A minibinder against an Enterobacterales protein kinase family protein

The binder covers a patch of loop and short helix on a protein kinase family protein from Enterobacterales. The surface is largely nonpolar, built from phenylalanine, proline, valine and isoleucine side chains, with a histidine among them and an arginine on a neighbouring loop. Nothing here comes from a binding experiment; structures and outcomes alike are computed.

Target sequence: MELAESSLYTEMVEGSLNKKEKIKIVLMIAEGIAWIHSKGYLHRDIKPKNILKFPDGKYKISDFGIARYMDPSEASRILTQADQFPRTPQYFDHNVVINGYSRQSDIFSLGIIIEELNIDGFDDIIIRSTDRKLSKRYISTEQLIADVKKIGEVV

Starting binder sequence: SPRAARNYAEFARLYKAGDVAGQKELLKSILRENGGKIPDEMYEIVEKMDFDADMAKIFFEAFMTALEEQQ

The binder has 71 residues, so every higher residue number below belongs to the target. Its helix 4 makes most of the starting contacts, lying across target Phe85, Pro89, Phe92, His94, Val97 and Ile98 and reaching Arg132. Each trial mutates the best design so far, the baseline, and is compared with it.

Trial 1 makes Glu61Leu and Ala62Gly in helix 4. Both original residues rest on target His94, and Ala62 also meets Val97. For this variant, predicted affinity falls. No reliable pose emerges, but glycine probably costs both a packing methyl group and some helix stability.

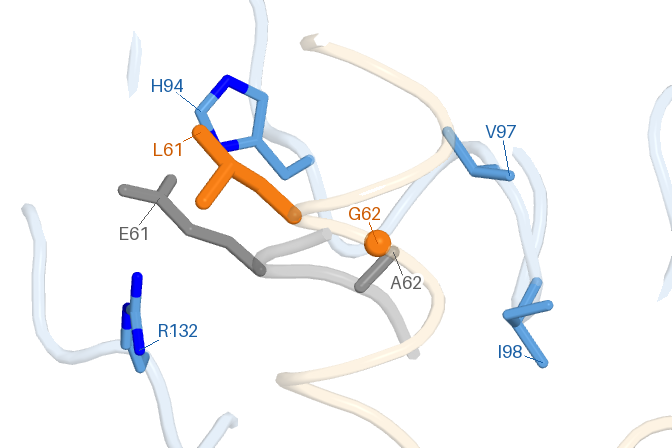
Ala62Gly and Glu61Leu, with old side chains in gray, new ones in orange, and target His94, Val97, Ile98 and Arg132 in blue. Throughout, dashed lines are the polar contacts of just the one model drawn; only those that persist from model to model count as bonds in the text.

Trial 2 pairs Phe63Leu with Met64Arg. Phe63 lies against target Ile98, while Met64 grazes Arg132. Following these mutations, the target is predicted to be bound less well than by the baseline. The placement is uncertain; a shorter reach toward Ile98 or repulsion between the arginines could be responsible.

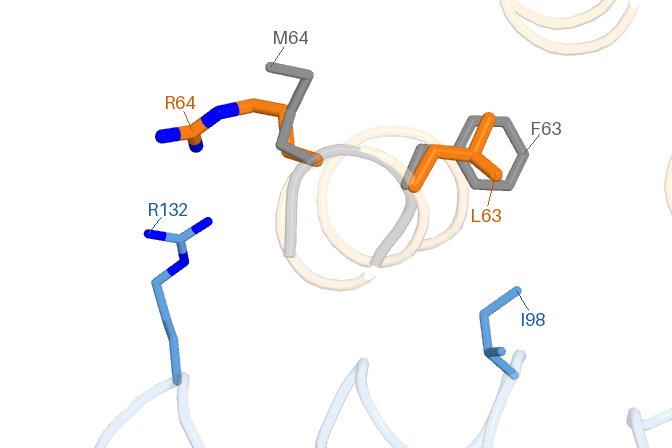
Phe63Leu and Met64Arg beside target Ile98 and Arg132.

Trial 3 combines Pro39Phe, in a loop touching target Ile78, with Glu69Gln, which brushes Lys133 and Leu134. Were the binder to take on both, the expected result would be weaker binding. Without a dependable pose, lost loop rigidity and lost attraction to the lysine are only possibilities.

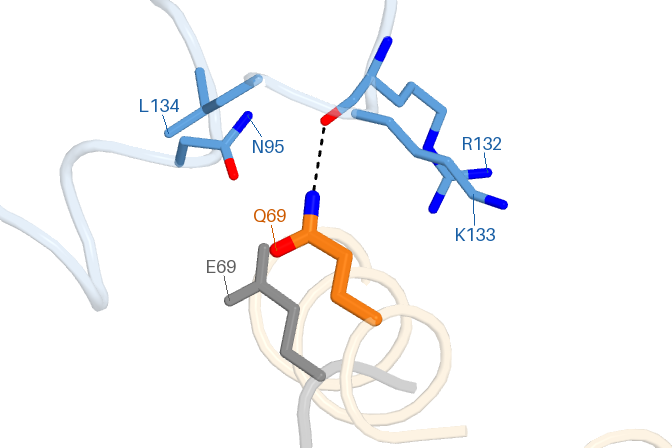
Glu69Gln near target Arg132, Lys133 and Leu134.

Trial 4 makes Met49Gln, at a loop contact with target Phe85, and Glu61Leu, over His94. Predicted affinity is about level, and the baseline stays. Both new side chains keep those partners, and Leu61 adds a backbone hydrogen bond to Arg132. Each may be tolerated, or their effects may cancel.

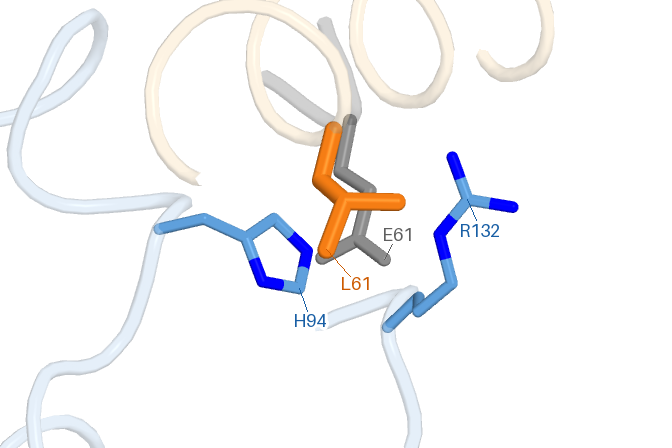
Glu61Leu with target His94 and Arg132.

Trial 5 joins Glu61Leu, again over target His94, to Met42Ile, where helix 3 meets Val97. With these mutations, the target is predicted to be bound better than by the baseline, and both are carried forward. Ile42 and Leu61 keep the same partners, while binder Ile45 gains contact with Phe85 and Ala66 with Ile98; Thr65 loses its hydrogen bond to His94. The compact, branched isoleucine may let the helices settle closer, though neither mutation is tested alone.

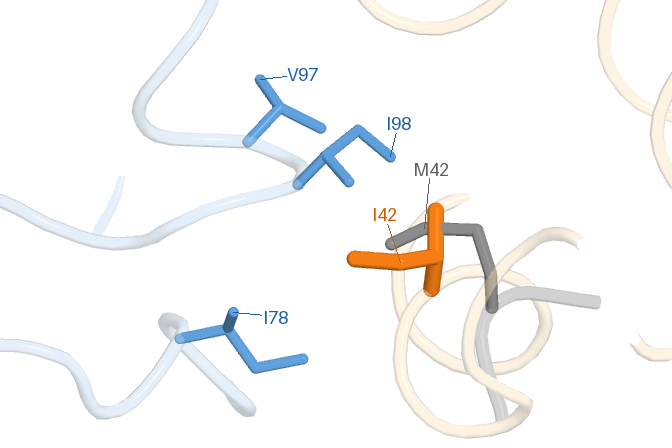
Met42Ile among target Ile78, Val97 and Ile98.

Trial 6 makes Pro39Gly and Ala66Leu. Pro39 now only skims target Ile78, and Ala66 sits against Ile98. Adopting the pair would bring a large loss of predicted binding. The complex is poorly defined, but glycine may loosen the loop, and leucine may crowd Ile98.

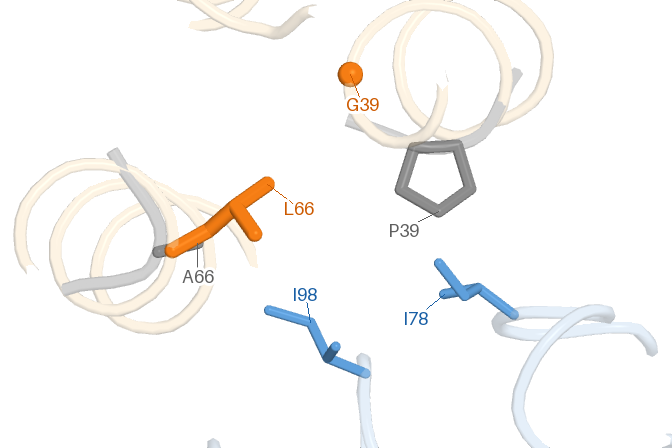
Ala66Leu and Pro39Gly with target Ile78 and Ile98.

Trial 7 combines Glu41Leu and Met55His. Glu41, in helix 3, leans on target Ile78, while Met55 spans Phe85, Pro86 and Pro89. Computed affinity drops sharply. There is no trustworthy pose, though a rigid, polar histidine seems a poor substitute for a methionine that can mould itself to these nonpolar rings.

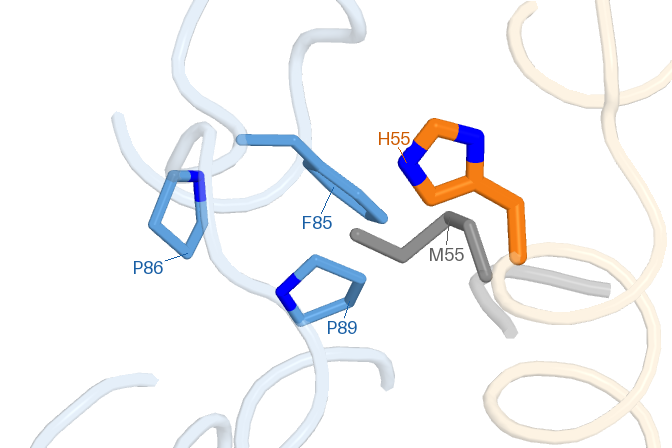
Met55His beside target Phe85, Pro86 and Pro89.

Trial 8 makes Leu61His and Ala66Lys, at the helix 4 contacts with target His94 and Ile98 respectively. After these changes, the target is expected to be bound far less well than by the baseline. The binder cannot be placed with confidence. Either mutation could pay a penalty for bringing a polar group into a packed contact.

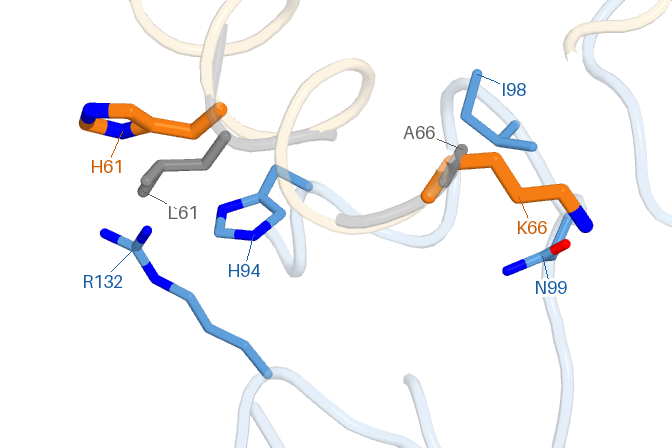
Leu61His and Ala66Lys with target His94, Ile98, Asn99 and Arg132.

Trial 9 makes Glu41Arg and Ala66Lys, where the old residues touch target Ile78 and Ile98 respectively. Were the binder to take these on, the predicted result would be a large improvement in binding, so both enter the baseline. Arg41 still lies along Ile78 and now hydrogen bonds to the backbone of Leu79 and Ile98. Lys66 keeps the Ile98 contact, while binder Phe63 draws away from it.

Arginine plausibly suits this spot because its long stem covers nonpolar surface while its tip donates hydrogen bonds to backbone carbonyls, which glutamate cannot do. Its share of the gain is not isolated. Lys66 can evidently be accommodated, which turns suspicion in trial 8 toward His61.

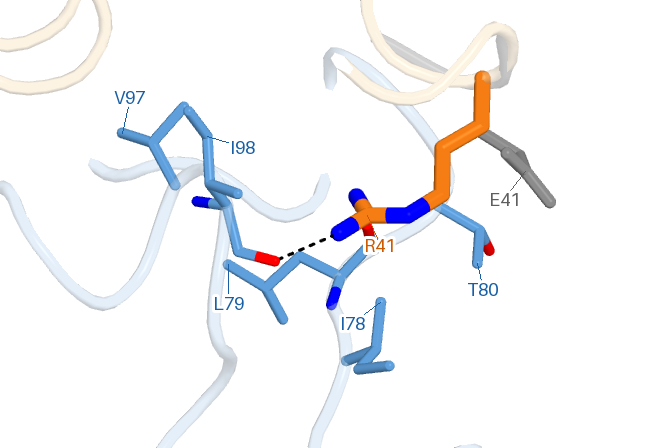
Glu41Arg among target Ile78, Leu79, Thr80, Val97 and Ile98.

Trial 10 pairs Phe59Trp with Ala62Gln. Phe59 bridges target Phe85 and Val97, and Ala62 lies against His94 and Val97. The variant shows a steep fall in predicted affinity. No convincing pose results; both replacements are larger and may hold helix 4 off the surface.

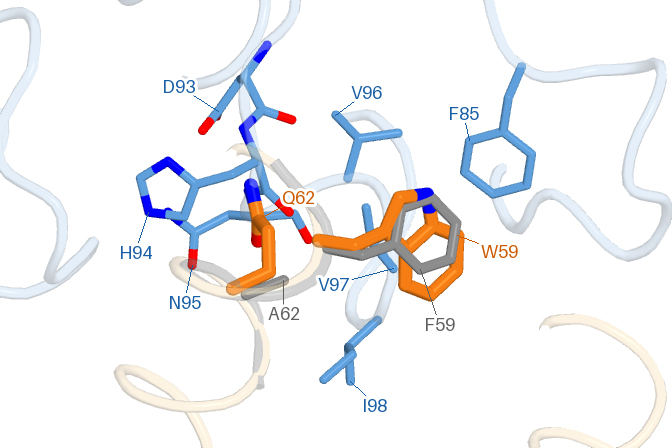
Ala62Gln and Phe59Trp laid onto the baseline pose, near target Phe85, His94 and Val97.

Trial 11 makes Phe59Thr, at the same bridge between target Phe85 and Val97, and Met64Leu, at a glancing contact with Arg132. Following this pair, the target is modelled as bound far more weakly than by the baseline. The geometry is unresolved, but threonine is probably too short to stand in for the ring.

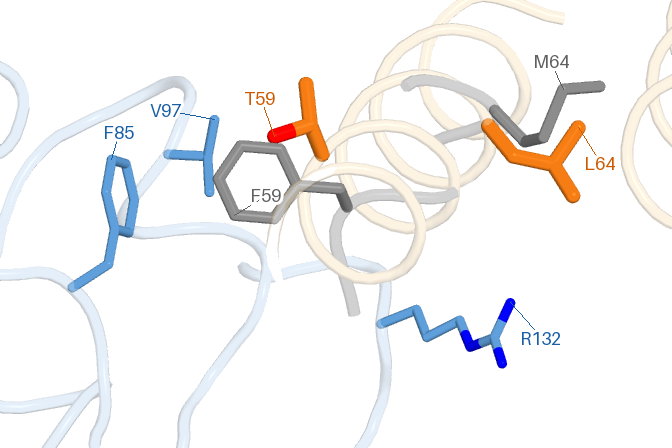
Phe59Thr and Met64Leu with target Phe85, Val97 and Arg132.

Trial 12 combines Asp52Glu and Glu68Ile. Asp52 is a loop residue with no consistent target partner, while Glu68 forms a salt bridge with Arg132. Taking on both would mean a large loss of computed binding. The pose is uncertain. Isoleucine cannot make the salt bridge, which is the likelier cause, although the loop could also be disturbed.

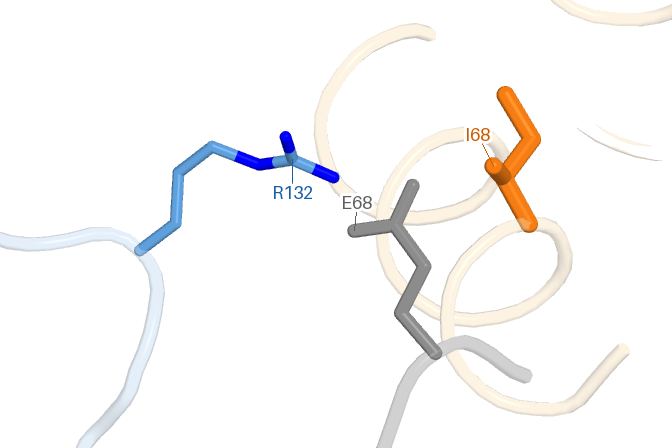
Glu68Ile laid onto the baseline pose, beside target Arg132.

Trial 13 makes Tyr8Asp in helix 1 and Thr65Glu in helix 4, replacing residues that both hydrogen bond to target Arg132. Predicted affinity is much lower. Asp8 finds no stable partner, and Glu65 touches Arg132 but hydrogen bonds to His94 instead. Binder Phe63 regains Ile98, while Pro39 parts from Ile98, Ile45 from Phe85 and Met55 from Pro86. Negative charge seems to be no substitute for reach and geometry around this arginine.

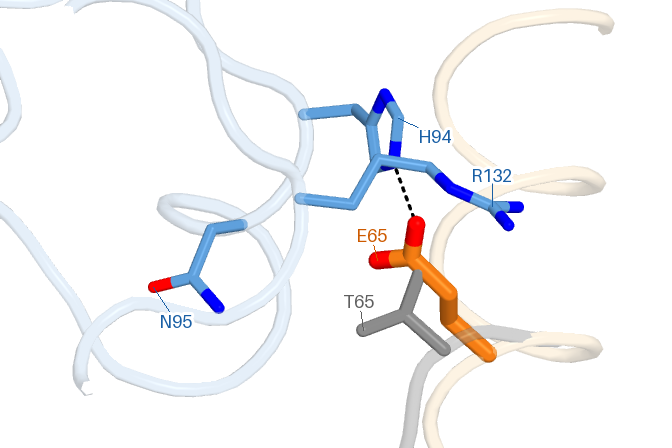
Thr65Glu with target His94, Asn95 and Arg132.

Trial 14 makes Ile45Ser and Met55Ile. Ile45 covers target Thr80, Gln81, Ala82 and Phe85, and Met55 covers Phe85, Pro86 and Pro89. With these mutations, the target is expected to be bound much less well than by the baseline. Ser45 only brushes Leu79 and Thr80, and Ile55 retains just Phe85. Binder Thr65 gains a hydrogen bond to His94, but Arg41 loses its bond to Leu79 and Ile58 leaves Pro89. The shorter side chains probably leave the target loop poorly supported.

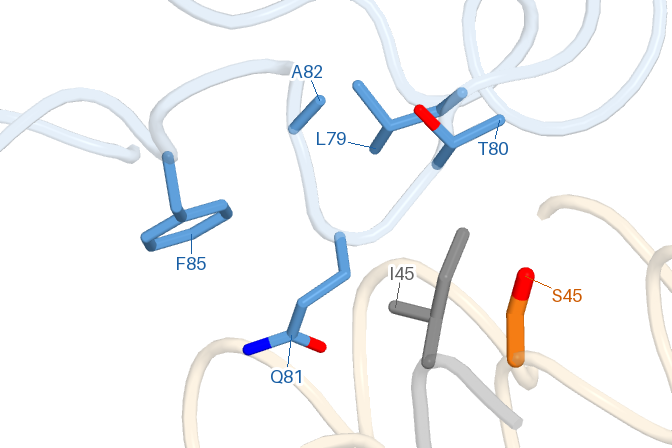
Ile45Ser alongside target Leu79, Thr80, Gln81, Ala82 and Phe85.

Trial 15 pairs Phe59Leu, between target Phe85 and Val97, with Phe63Met, which now scarcely reaches Ile98. Were the binder to adopt them, predicted binding would be far weaker. No pose is reliable, but since both replacements are nonpolar, shape or aromatic character probably matters as well as hydrophobicity.

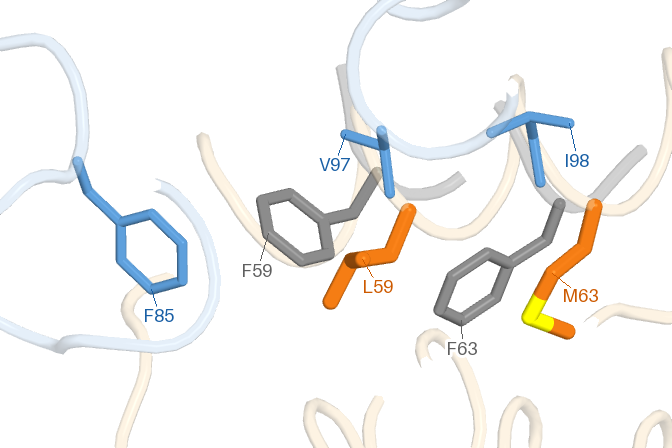
Phe59Leu and Phe63Met with target Phe85, Val97 and Ile98.

Trial 16 makes Phe59Val, at the contact with target Phe85 and Val97, and Leu61Ile, over His94. Modelled affinity falls a long way. Val59 loses Val97 and hardly reaches Phe85, while Ile61 touches His94 and Arg132. Binder Phe63 recovers Ile98, but Pro39 loses it and Ile45 lifts off Ala82 and Phe85. Removing the ring may unsettle the packing around it.

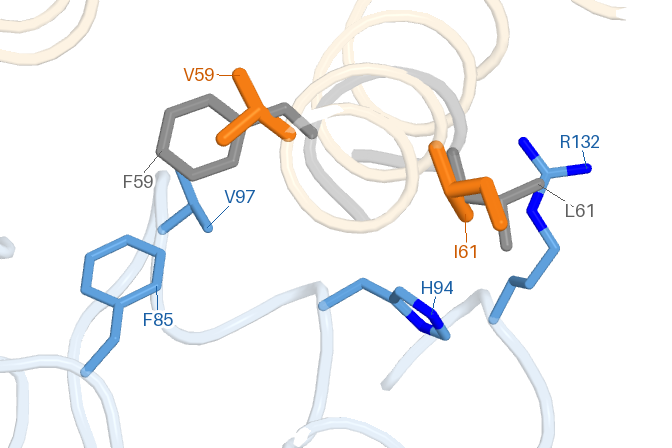
Leu61Ile and Phe59Val among target Phe85, His94, Val97 and Arg132.

Trial 17 combines Met49Ser and Thr65Ser. Met49 rests on target Ala82 and Phe85, and Thr65 both touches and hydrogen bonds to Arg132. Following these mutations, the target is predicted to be bound far worse than by the baseline. Ser49 merely grazes Ala82, Ser65 trades Arg132 for a hydrogen bond to His94, and binder Met55 loses Pro86. Serine likely offers too little packing surface at one or both sites.

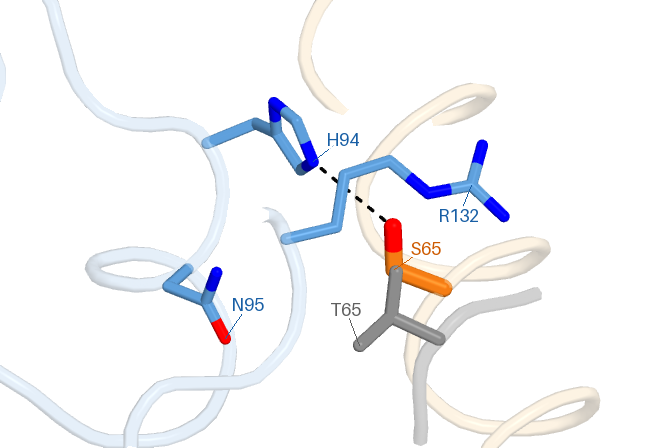
Thr65Ser near target His94, Asn95 and Arg132.

Trial 18 joins Phe59Val, again between target Phe85 and Val97, to Glu69Pro, at a position with no persistent target contact. Taking on the pair would cause a large loss of predicted binding. The binder has no well-defined placement; the missing ring is a likely cause, and proline may also fray the end of helix 4.

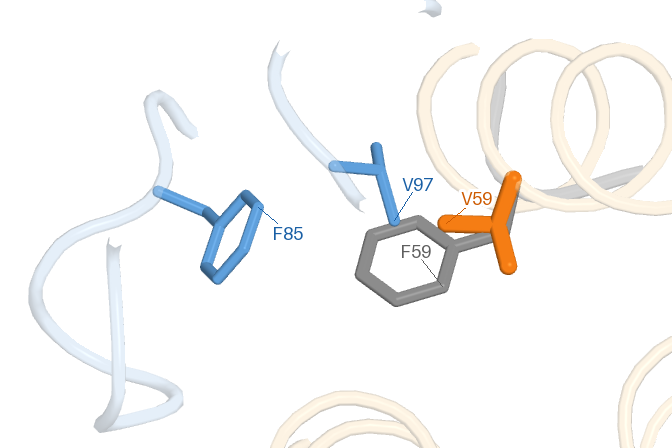
Phe59Val laid onto the baseline pose, with target Phe85 and Val97.

The best design overall comes from trial 9 and carries Glu41Arg, Met42Ile, Glu61Leu and Ala66Lys. It is predicted to bind far better than the starting design, and its interface is modelled with confidence.

Final binder sequence: SPRAARNYAEFARLYKAGDVAGQKELLKSILRENGGKIPDRIYEIVEKMDFDADMAKIFFLAFMTKLEEQQ

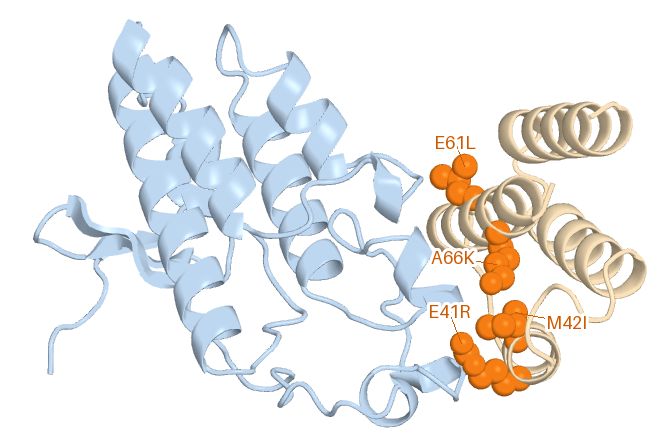
The whole final complex, with the target pale blue, the binder pale orange and the side chains that differ from the start as orange spheres.

Against this target, the predictions favor a closely fitted nonpolar centre. Binder Phe59 bridges target Phe85 and Val97, while Ile45, Met49 and Met55 supply enough bulk to cover the surface around Phe85. Ile42 meets Val97, and Ile58, Leu61 and a small Ala62 gather around His94. Around that centre they favor precisely placed polar groups: Arg41 reaching the target backbone at Leu79 and Ile98, and Tyr8, Thr65 and Glu68 holding Arg132. Lysine fits at binder position 66, against Ile98.

Because the mutations come in pairs, advice on any single position is an inference. The predictions most consistently argue against replacing Phe59. They also disfavor variants that replace Pro39 or Ala62, put histidine at 55 or 61, trim 45 or 49 to serine, or give up the side-chain hydrogen bonds or salt bridge to target Arg132.